A surface that mixes arginines with small hydrophobic patches poses a double problem: a binder has to cover the nonpolar parts while accommodating long, positively charged side chains that are costly to take out of water. The target here, a MarR-family DNA-binding transcriptional regulator from Actinomycetes, presents such a surface across its helices and strands.

Target sequence: MIETQVQWLTDAEQTAWRAYLRGSRSLEVALGDDLEQVGFSLAEYELLSMLSEAPDQAMRMSALADLIVQSRSRVTHTAARLERRGLVERTTCASDGRGVLLVLTDEGRTAVSRAAQVHVESVRRHLVSQLTPQQFHALGEAMQAIRDGLRD

Starting minibinder, 93 residues: MPSMSEQERLFYKVMALLAYRARRGGGRSSERSRRQDAEILGAALRYLEEGDDDALFDLMYLIALVLLEDEDDEELRRIVERVFEVIERLLRR

Predicted structure:
């Protein structure tokens, strides 16, 4: 007599869910493939672009980790790889007092500027041009709703 | 039964990393390696003293740099993974 608590997806919901999973994964692969042509993973570009937009092109590792939707150890590893490549550097100054302050180098600034052009064209080709304006707007609203719900 | 806090576990794992690196160097550690190890120890102690999550990010970052210099060292990777597991648990709290 106890009613089941599982509410299975309808056929239509399952179809949309599978389309989302496959579409989003395919998109990430395509965006990453295009960035690889200029020497970056998608994760590396995301970190560089956030630094390039930050005040003084510097940001705390904790702030980067909060903004980038990946595990903290992966974000930190990506930053370390970029430092080994000379594209970012950490300050050793204790005046911050609050942890690693990651700073974009001159080489990093040049690299992100070039990669940004490739990435914008890639996003337009693989995502924006494949949707109507209404579909793209609806996608943005849907993702925002999901993000808002996950914060609660 | 005795239990170990995650903070104590972090300290032991960091000490194991530093002991491994000292043993691996065979008494010929470079100034760079000694500076790296001092920074690692300093970040760990700052966290244990102050409880600041930024120190945990410093620690992960400094250790990741060390790992990247010796990517083929499987024992180093295992030790680092154990440190990172503790740090991730501390950051989830």
């Amino acid at each position: 007599m106890i009613e089941t608590q599982v509410q299975w997806l309808t056929d239509a919901e399952q179809t949309a869910w599978r389309a989302y999973l496959r579409g989003s994964r395919s998109l990430e692969v395509a965006l990453g493939d295009d960035l690889e042509q200029v020497g970056f993973s998608l994760a590396e570009y995301e970190l560089l672009s956030m630094l390039s937009e930050a005040p003084d092109q510097a940001m705390r590792m904790s702030a980067l980790a909060d903004l980038i939707v990946q595990s903290r150890s992966r974000v930190t590893h990506t930053a370390a790889r970029l430092e080994r490549r000379g594209l970012v550097e950490r300050t050793t100054c204790a005046s911050d007092g609050r942890g690693v302050l990651l700073v974009l180098t001159d080489e990093g600034r040049t690299a992100v500027s070039r990669a940004a052009q490739v990435h914008v064209e890639s996003v337009r080709r693989h995502l924006v041009s494949q949707l109507t304006p209404q579909q793209f707007h609806a996608l943005g609203e849907a993702m925002q709703a999901i993000r808002d719900g996950l914060r609660d | 039964m005795p239990s170990m806090s995650e903070q104590e576990r972090l300290f032991y794992k960091v000490m194991a990393l530093l002991a491994y690196r000292a043993r691996r160097g065979g008494g010929r550690s470079s100034e760079r390696s000694r500076r790296q190890d001092a920074e690692i120890l300093g970040a760990a102690l700052r966290y244990l003293e102050e409880g600041d999550d930024d120190a945990l990010f410093d620690l992960m970052y400094l250790i990741a740099l060390v790992l990247l210099e010796d990517e083929d060292d499987e024992e180093l990777r295992r030790i680092v993974e154990r440190v990172f597991e503790v740090i991730e648990r501390l950051l989830r709290r």

The structures, and the effect of every sequence change, are inferred by computation and not measured. Each variant is compared with the parent sequence, the best design up to that point. Target residues are always labelled as such; all others belong to the binder.

Q: A64, on binder helix 3, rests against target H77. What does A64H do?

A: It is predicted to boost binding, and joins the parent sequence. The histidine touches target S73, T76 and H77, hydrogen bonding to target T76 and the backbone of target H77. A larger polar side chain probably helps in this setting by reaching partners that alanine cannot.

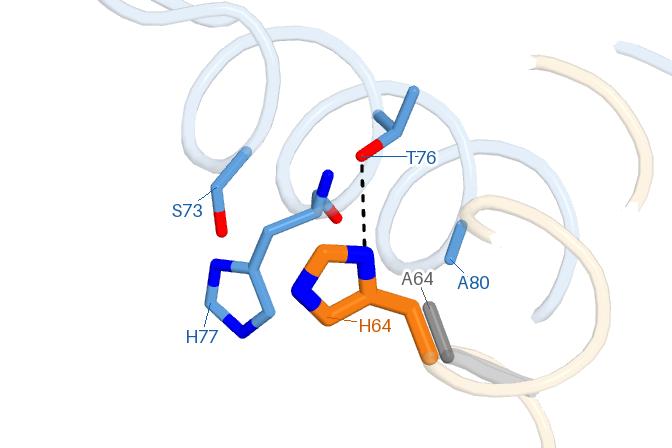
A64H beside target S73, T76, H77 and A80, with the old side chain gray, the new one orange and target residues blue. In every panel, a dashed line is a polar contact in that particular model; the description keeps to bonds found in a majority of the models.

Q: E71 lies in a loop, without lasting target contact. How does E71D fare?

A: The modelled interaction is essentially unchanged, and the parent sequence stays. Aspartate keeps the charge and likewise finds no steady partner.

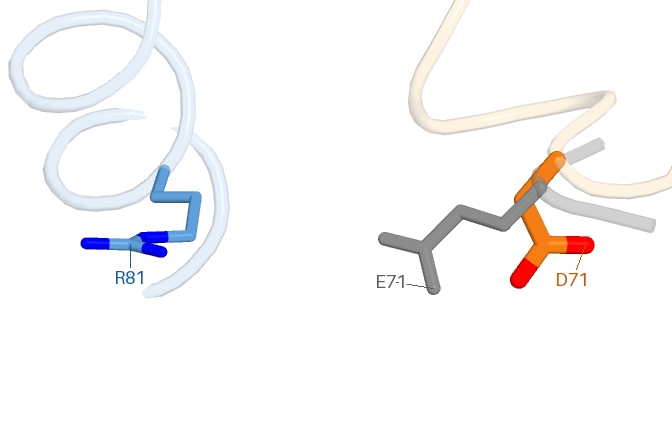
E71D, shown with target R81.

Q: E39 on helix 2 forms a salt bridge with target R90. D54 on helix 3 forms one with target R60 and hydrogen bonds to target S62. What follows from E39R/D54L?

A: The pair is expected to reduce affinity greatly and is dropped. The binder can no longer be placed reliably, so its new contacts are unknown. Removing acids that face arginines, while adding a positive charge, is a plausible cause, though neither change is isolated.

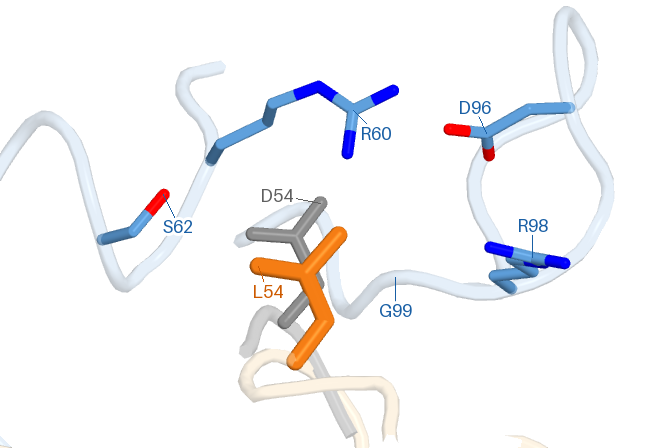
D54L, shown with target R60, S62, D96, R98 and G99.

Q: Loop residue D52 pairs with target R98, while D58 on helix 3 lies against target G99 and V100, hydrogen bonding to the latter's backbone. What about D52E/D58N?

A: The predicted effect is neutral, and neither change is kept. E52 has no steady partner. N58 still touches target V100 and now hydrogen bonds to target R90, which may offset the lost interactions.

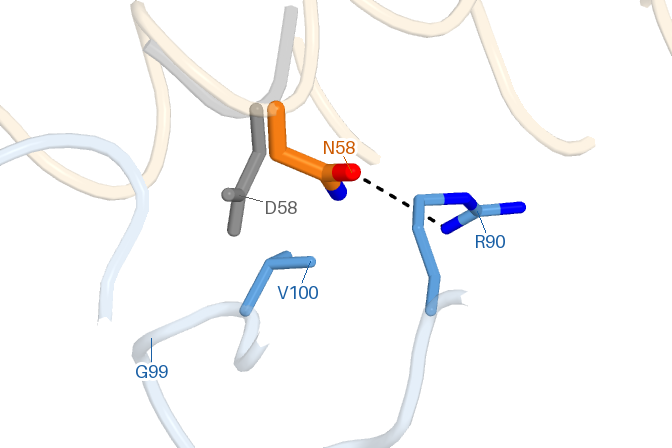
D58N with target R90, G99 and V100.

Q: H64 touches target S73 and hydrogen bonds to target T76 and H77; E71 has no regular partner. What happens with H64Q/E71D?

A: Expected affinity holds level, and the parent sequence is retained. Glutamine hydrogen bonds to target T76, H77 and the backbone of target S73, so it seems able to stand in for histidine. D71 remains unengaged.

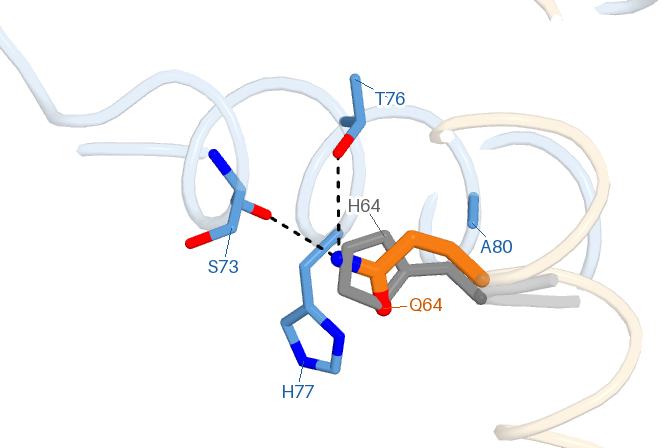
H64Q with target S73, T76, H77 and A80.

Q: R32 on helix 2 makes no lasting contact. L68 on helix 3 sits against target A80, R81 and R84, with a backbone hydrogen bond to the last. What does R32E/L68V do?

A: The modelled interaction gets stronger, and both changes are carried forward. V68 keeps target A80 and R84, including the hydrogen bond, and binder R46 now engages target R98. E32 has no steady contact, but its negative charge may suit this basic surface. The contacts do not show which change matters.

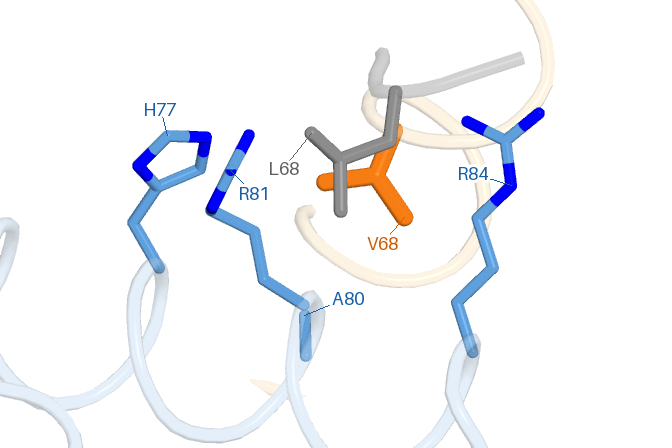
L68V with target H77, A80, R81 and R84.

Q: P2 and S29 are loop residues with no persistent target contact. How does P2A/S29L compare?

A: Predicted binding is about the same, and neither is adopted. The new side chains also stay out of the interface.

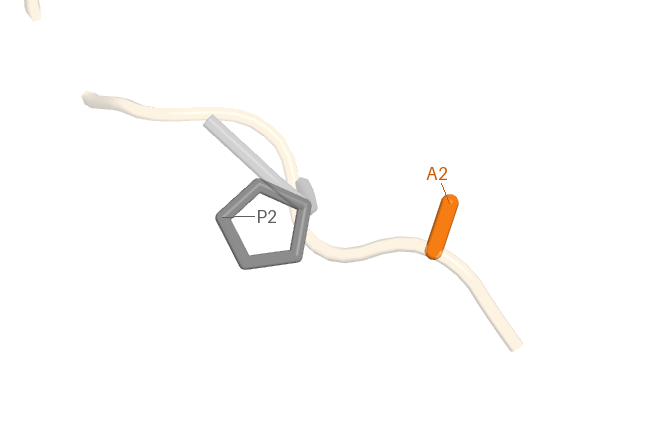
P2A, with the old binder laid onto the new pose and no target residue near enough to draw.

Q: On helix 3, F57 lies against target M61, S62, A65 and R72, and E69 only grazes target R84. What comes of F57V/E69D?

A: This variant is favored by the calculation and becomes the parent sequence. V57 touches just target M61 and S62, while D69 forms a salt bridge with target R84. Salt bridges from D54 to target R60 and from E88 to target R72 disappear. The new charge pair, an easier fit for valine, or both may outweigh those losses.

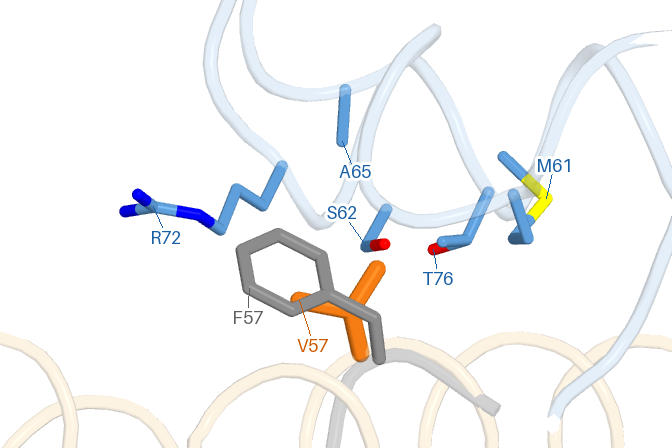
F57V with target M61, S62, A65, R72 and T76.

Q: E39 pairs with target R90, and D58 touches target G99 and bonds to the backbone of target V100. What is the effect of E39H/D58E?

A: It is predicted to diminish binding sharply and is discarded. H39 only brushes target R90, and E58 touches target V100 without the hydrogen bond. Loosening both holds on the target's strands probably explains the drop.

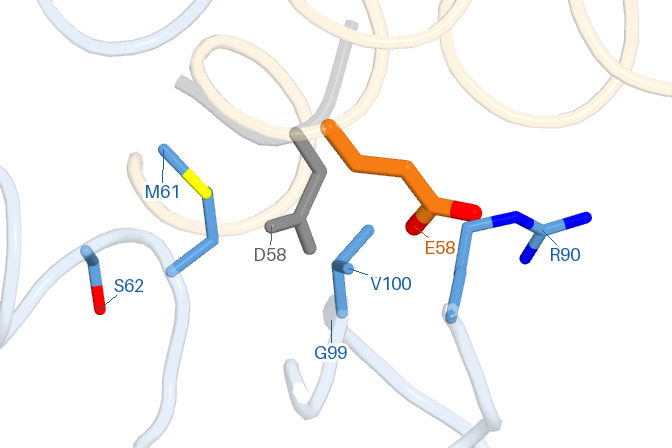
D58E with target M61, S62, R90, G99 and V100.

Q: With D58 seated against target G99 and V100, what does D58E do alone?

A: The predicted effect is negative, so aspartate stays. Glutamate again loses target G99 and the backbone hydrogen bond, perhaps because it is too long for the spot. The penalty is smaller than for E39H/D58E, suggesting that E39H added harm there.

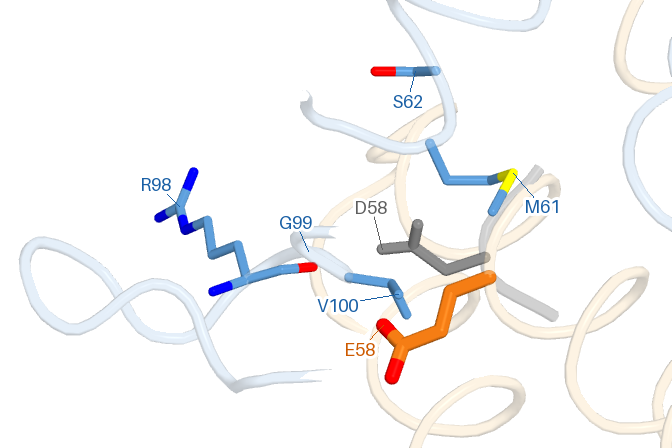
D58E with target M61, S62, R98, G99 and V100.

Q: What if the same aspartate, at target G99 and V100, undergoes the change D58G?

A: The modelled interaction gets weaker, and the change is rejected. Glycine scarcely reaches target V100. Since asparagine was tolerated alongside D52E, even without the backbone hydrogen bond, a polar side chain of aspartate's size may matter more than charge or any particular bond.

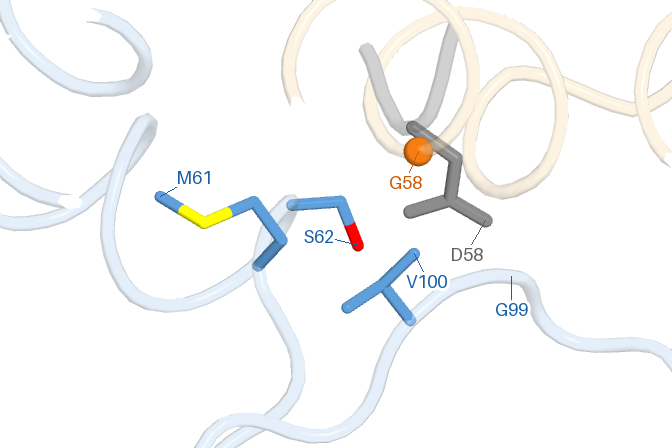
D58G with target M61, S62, G99 and V100.

Q: Q36 on helix 2 skims target R84 and R90, while H64 contacts target S73, T76 and H77. How does Q36V/H64A fare?

A: The calculation shows no clear preference, and the parent sequence stands. V36 remains marginal, and A64 touches only target H77. Elsewhere, E32 pairs with target R84 and V68 reaches target H77 and R81. These gains may compensate, so histidine's hydrogen bonds appear dispensable in this background.

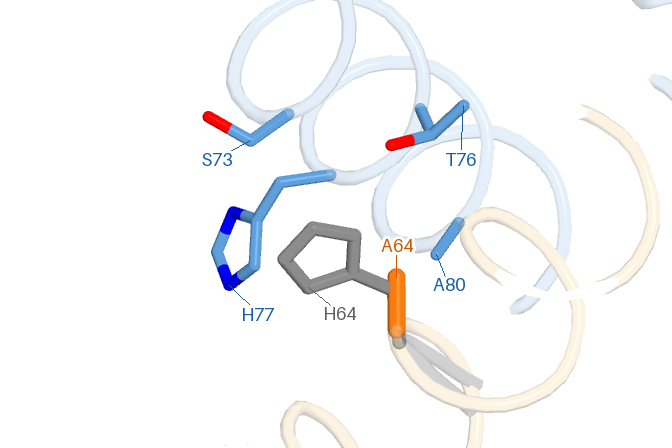
H64A with target S73, T76, H77 and A80.

Q: E32 lightly contacts target R84 and R90, and L65 on helix 3 nestles among target A80, E83, R84 and R90. What does E32D/L65R bring?

A: It is expected to reduce affinity and is not kept. D32 has no stable contact. R65 forms a salt bridge with target E83 but sits near the positive charge of target R90. Repulsion and lost nonpolar packing may outweigh that bridge, though E32D could also contribute.

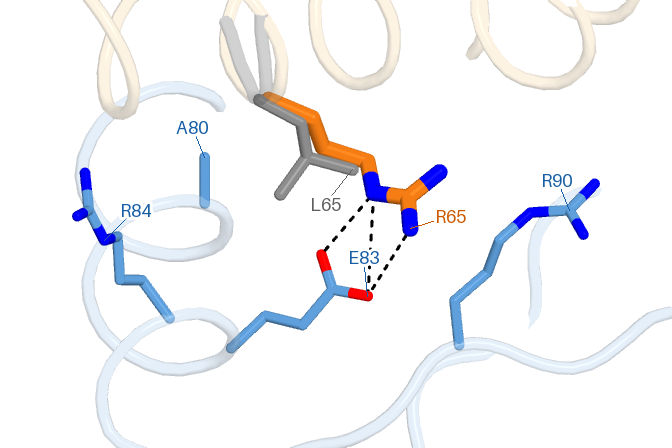
L65R with target A80, E83, R84 and R90.

Q: Y61 on helix 3 contacts target M61, T76, A79, A80, R90, V100 and L102, and hydrogen bonds to target E83. What happens with Y61E?

A: The change is strongly disfavored by the calculation, and tyrosine stays. No dependable bound arrangement emerges. The ring probably fills a largely nonpolar pocket between the target's helix and strands, where glutamate would cover less surface and bury a charge near target E83.

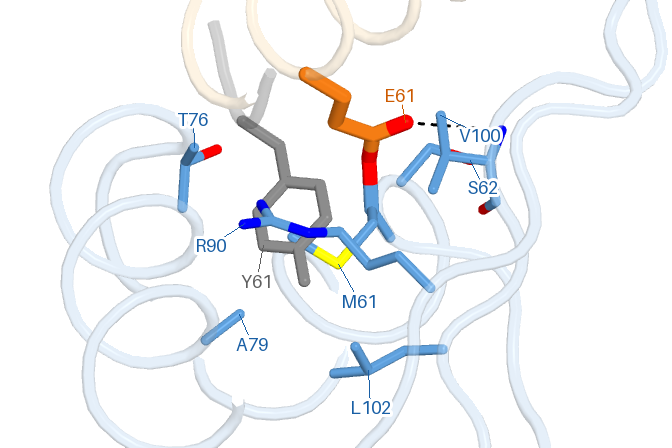
Y61E with target M61, S62, T76, A79, R90, V100 and L102.

Q: E50 on helix 2 forms a salt bridge with target R98, and D54 hydrogen bonds to target S62. What about E50K/D54E?

A: Predicted affinity hardly moves, so the parent sequence is unchanged. K50 puts a positive charge near target R98, while E54 keeps the bond to target S62 and pairs with target R60. The loss and gain may cancel.

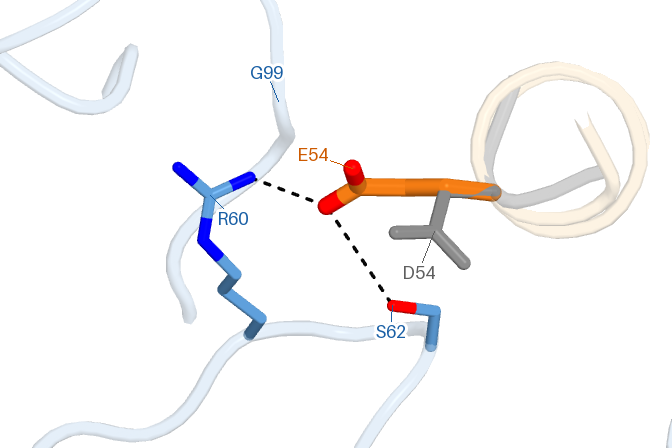
D54E with target R60, S62 and G99.

Q: E49 on helix 2 has no steady partner, and V57 touches target M61 and S62. What does E49R/V57F do?

A: It is predicted to diminish binding and is set aside. Phenylalanine regains target A65 and R72, R49 makes no lasting contact, and E50 loses its salt bridge with target R98. The result fits a preference for valine at 57, a cost of added positive charge, or both.

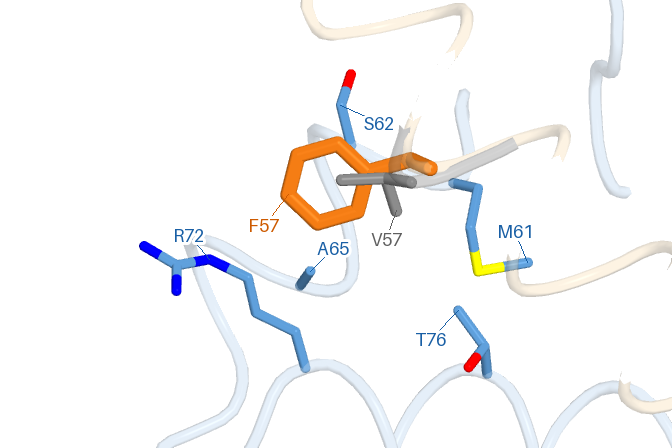
V57F with target M61, S62, A65, R72 and T76.

The best design overall carries R32E/F57V/A64H/L68V/E69D. It is predicted to bind far better than the starting design, with a confidently modelled interface.

Final sequence: MPSMSEQERLFYKVMALLAYRARRGGGRSSEESRRQDAEILGAALRYLEEGDDDALVDLMYLIHLVLVDDEDDEELRRIVERVFEVIERLLRR

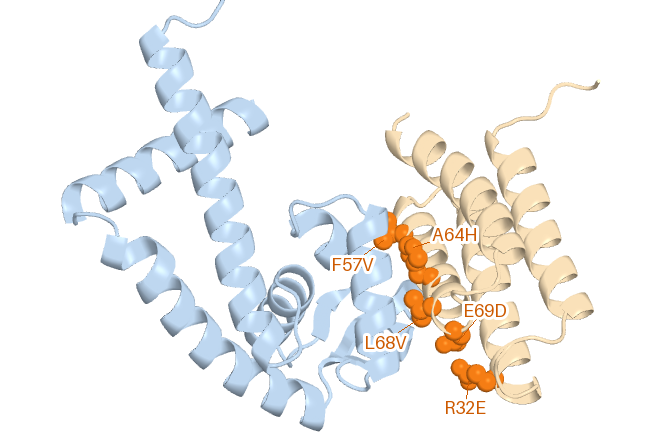
The whole final complex, with the target pale blue, the binder pale orange and side chains that differ from the start as orange spheres.

The predictions favor a binder that lays helix 3 across the site, with a hydrophobic centre and acidic edges. At the centre they favor tyrosine at 61, reaching target A79, V100 and L102, and probably a nonpolar residue such as leucine at 65. Position 58 suits a short polar side chain, aspartate or perhaps asparagine, against target V100. Histidine or glutamine at 64 can hydrogen bond to target T76 and H77, though the benefit seems to depend on context.

Around this centre, the calculations support glutamate at 39 facing target R90 and an acid at 54 near target R60 and S62. Valines at 57 and 68, glutamate at 32, and aspartate at 69 facing target R84 also belong to favored variants, although the evidence for all these positions comes from paired changes. The predictions argue against putting a charge in place of Y61 or L65, lengthening or removing the side chain at 58, and giving up the acid that meets target R90.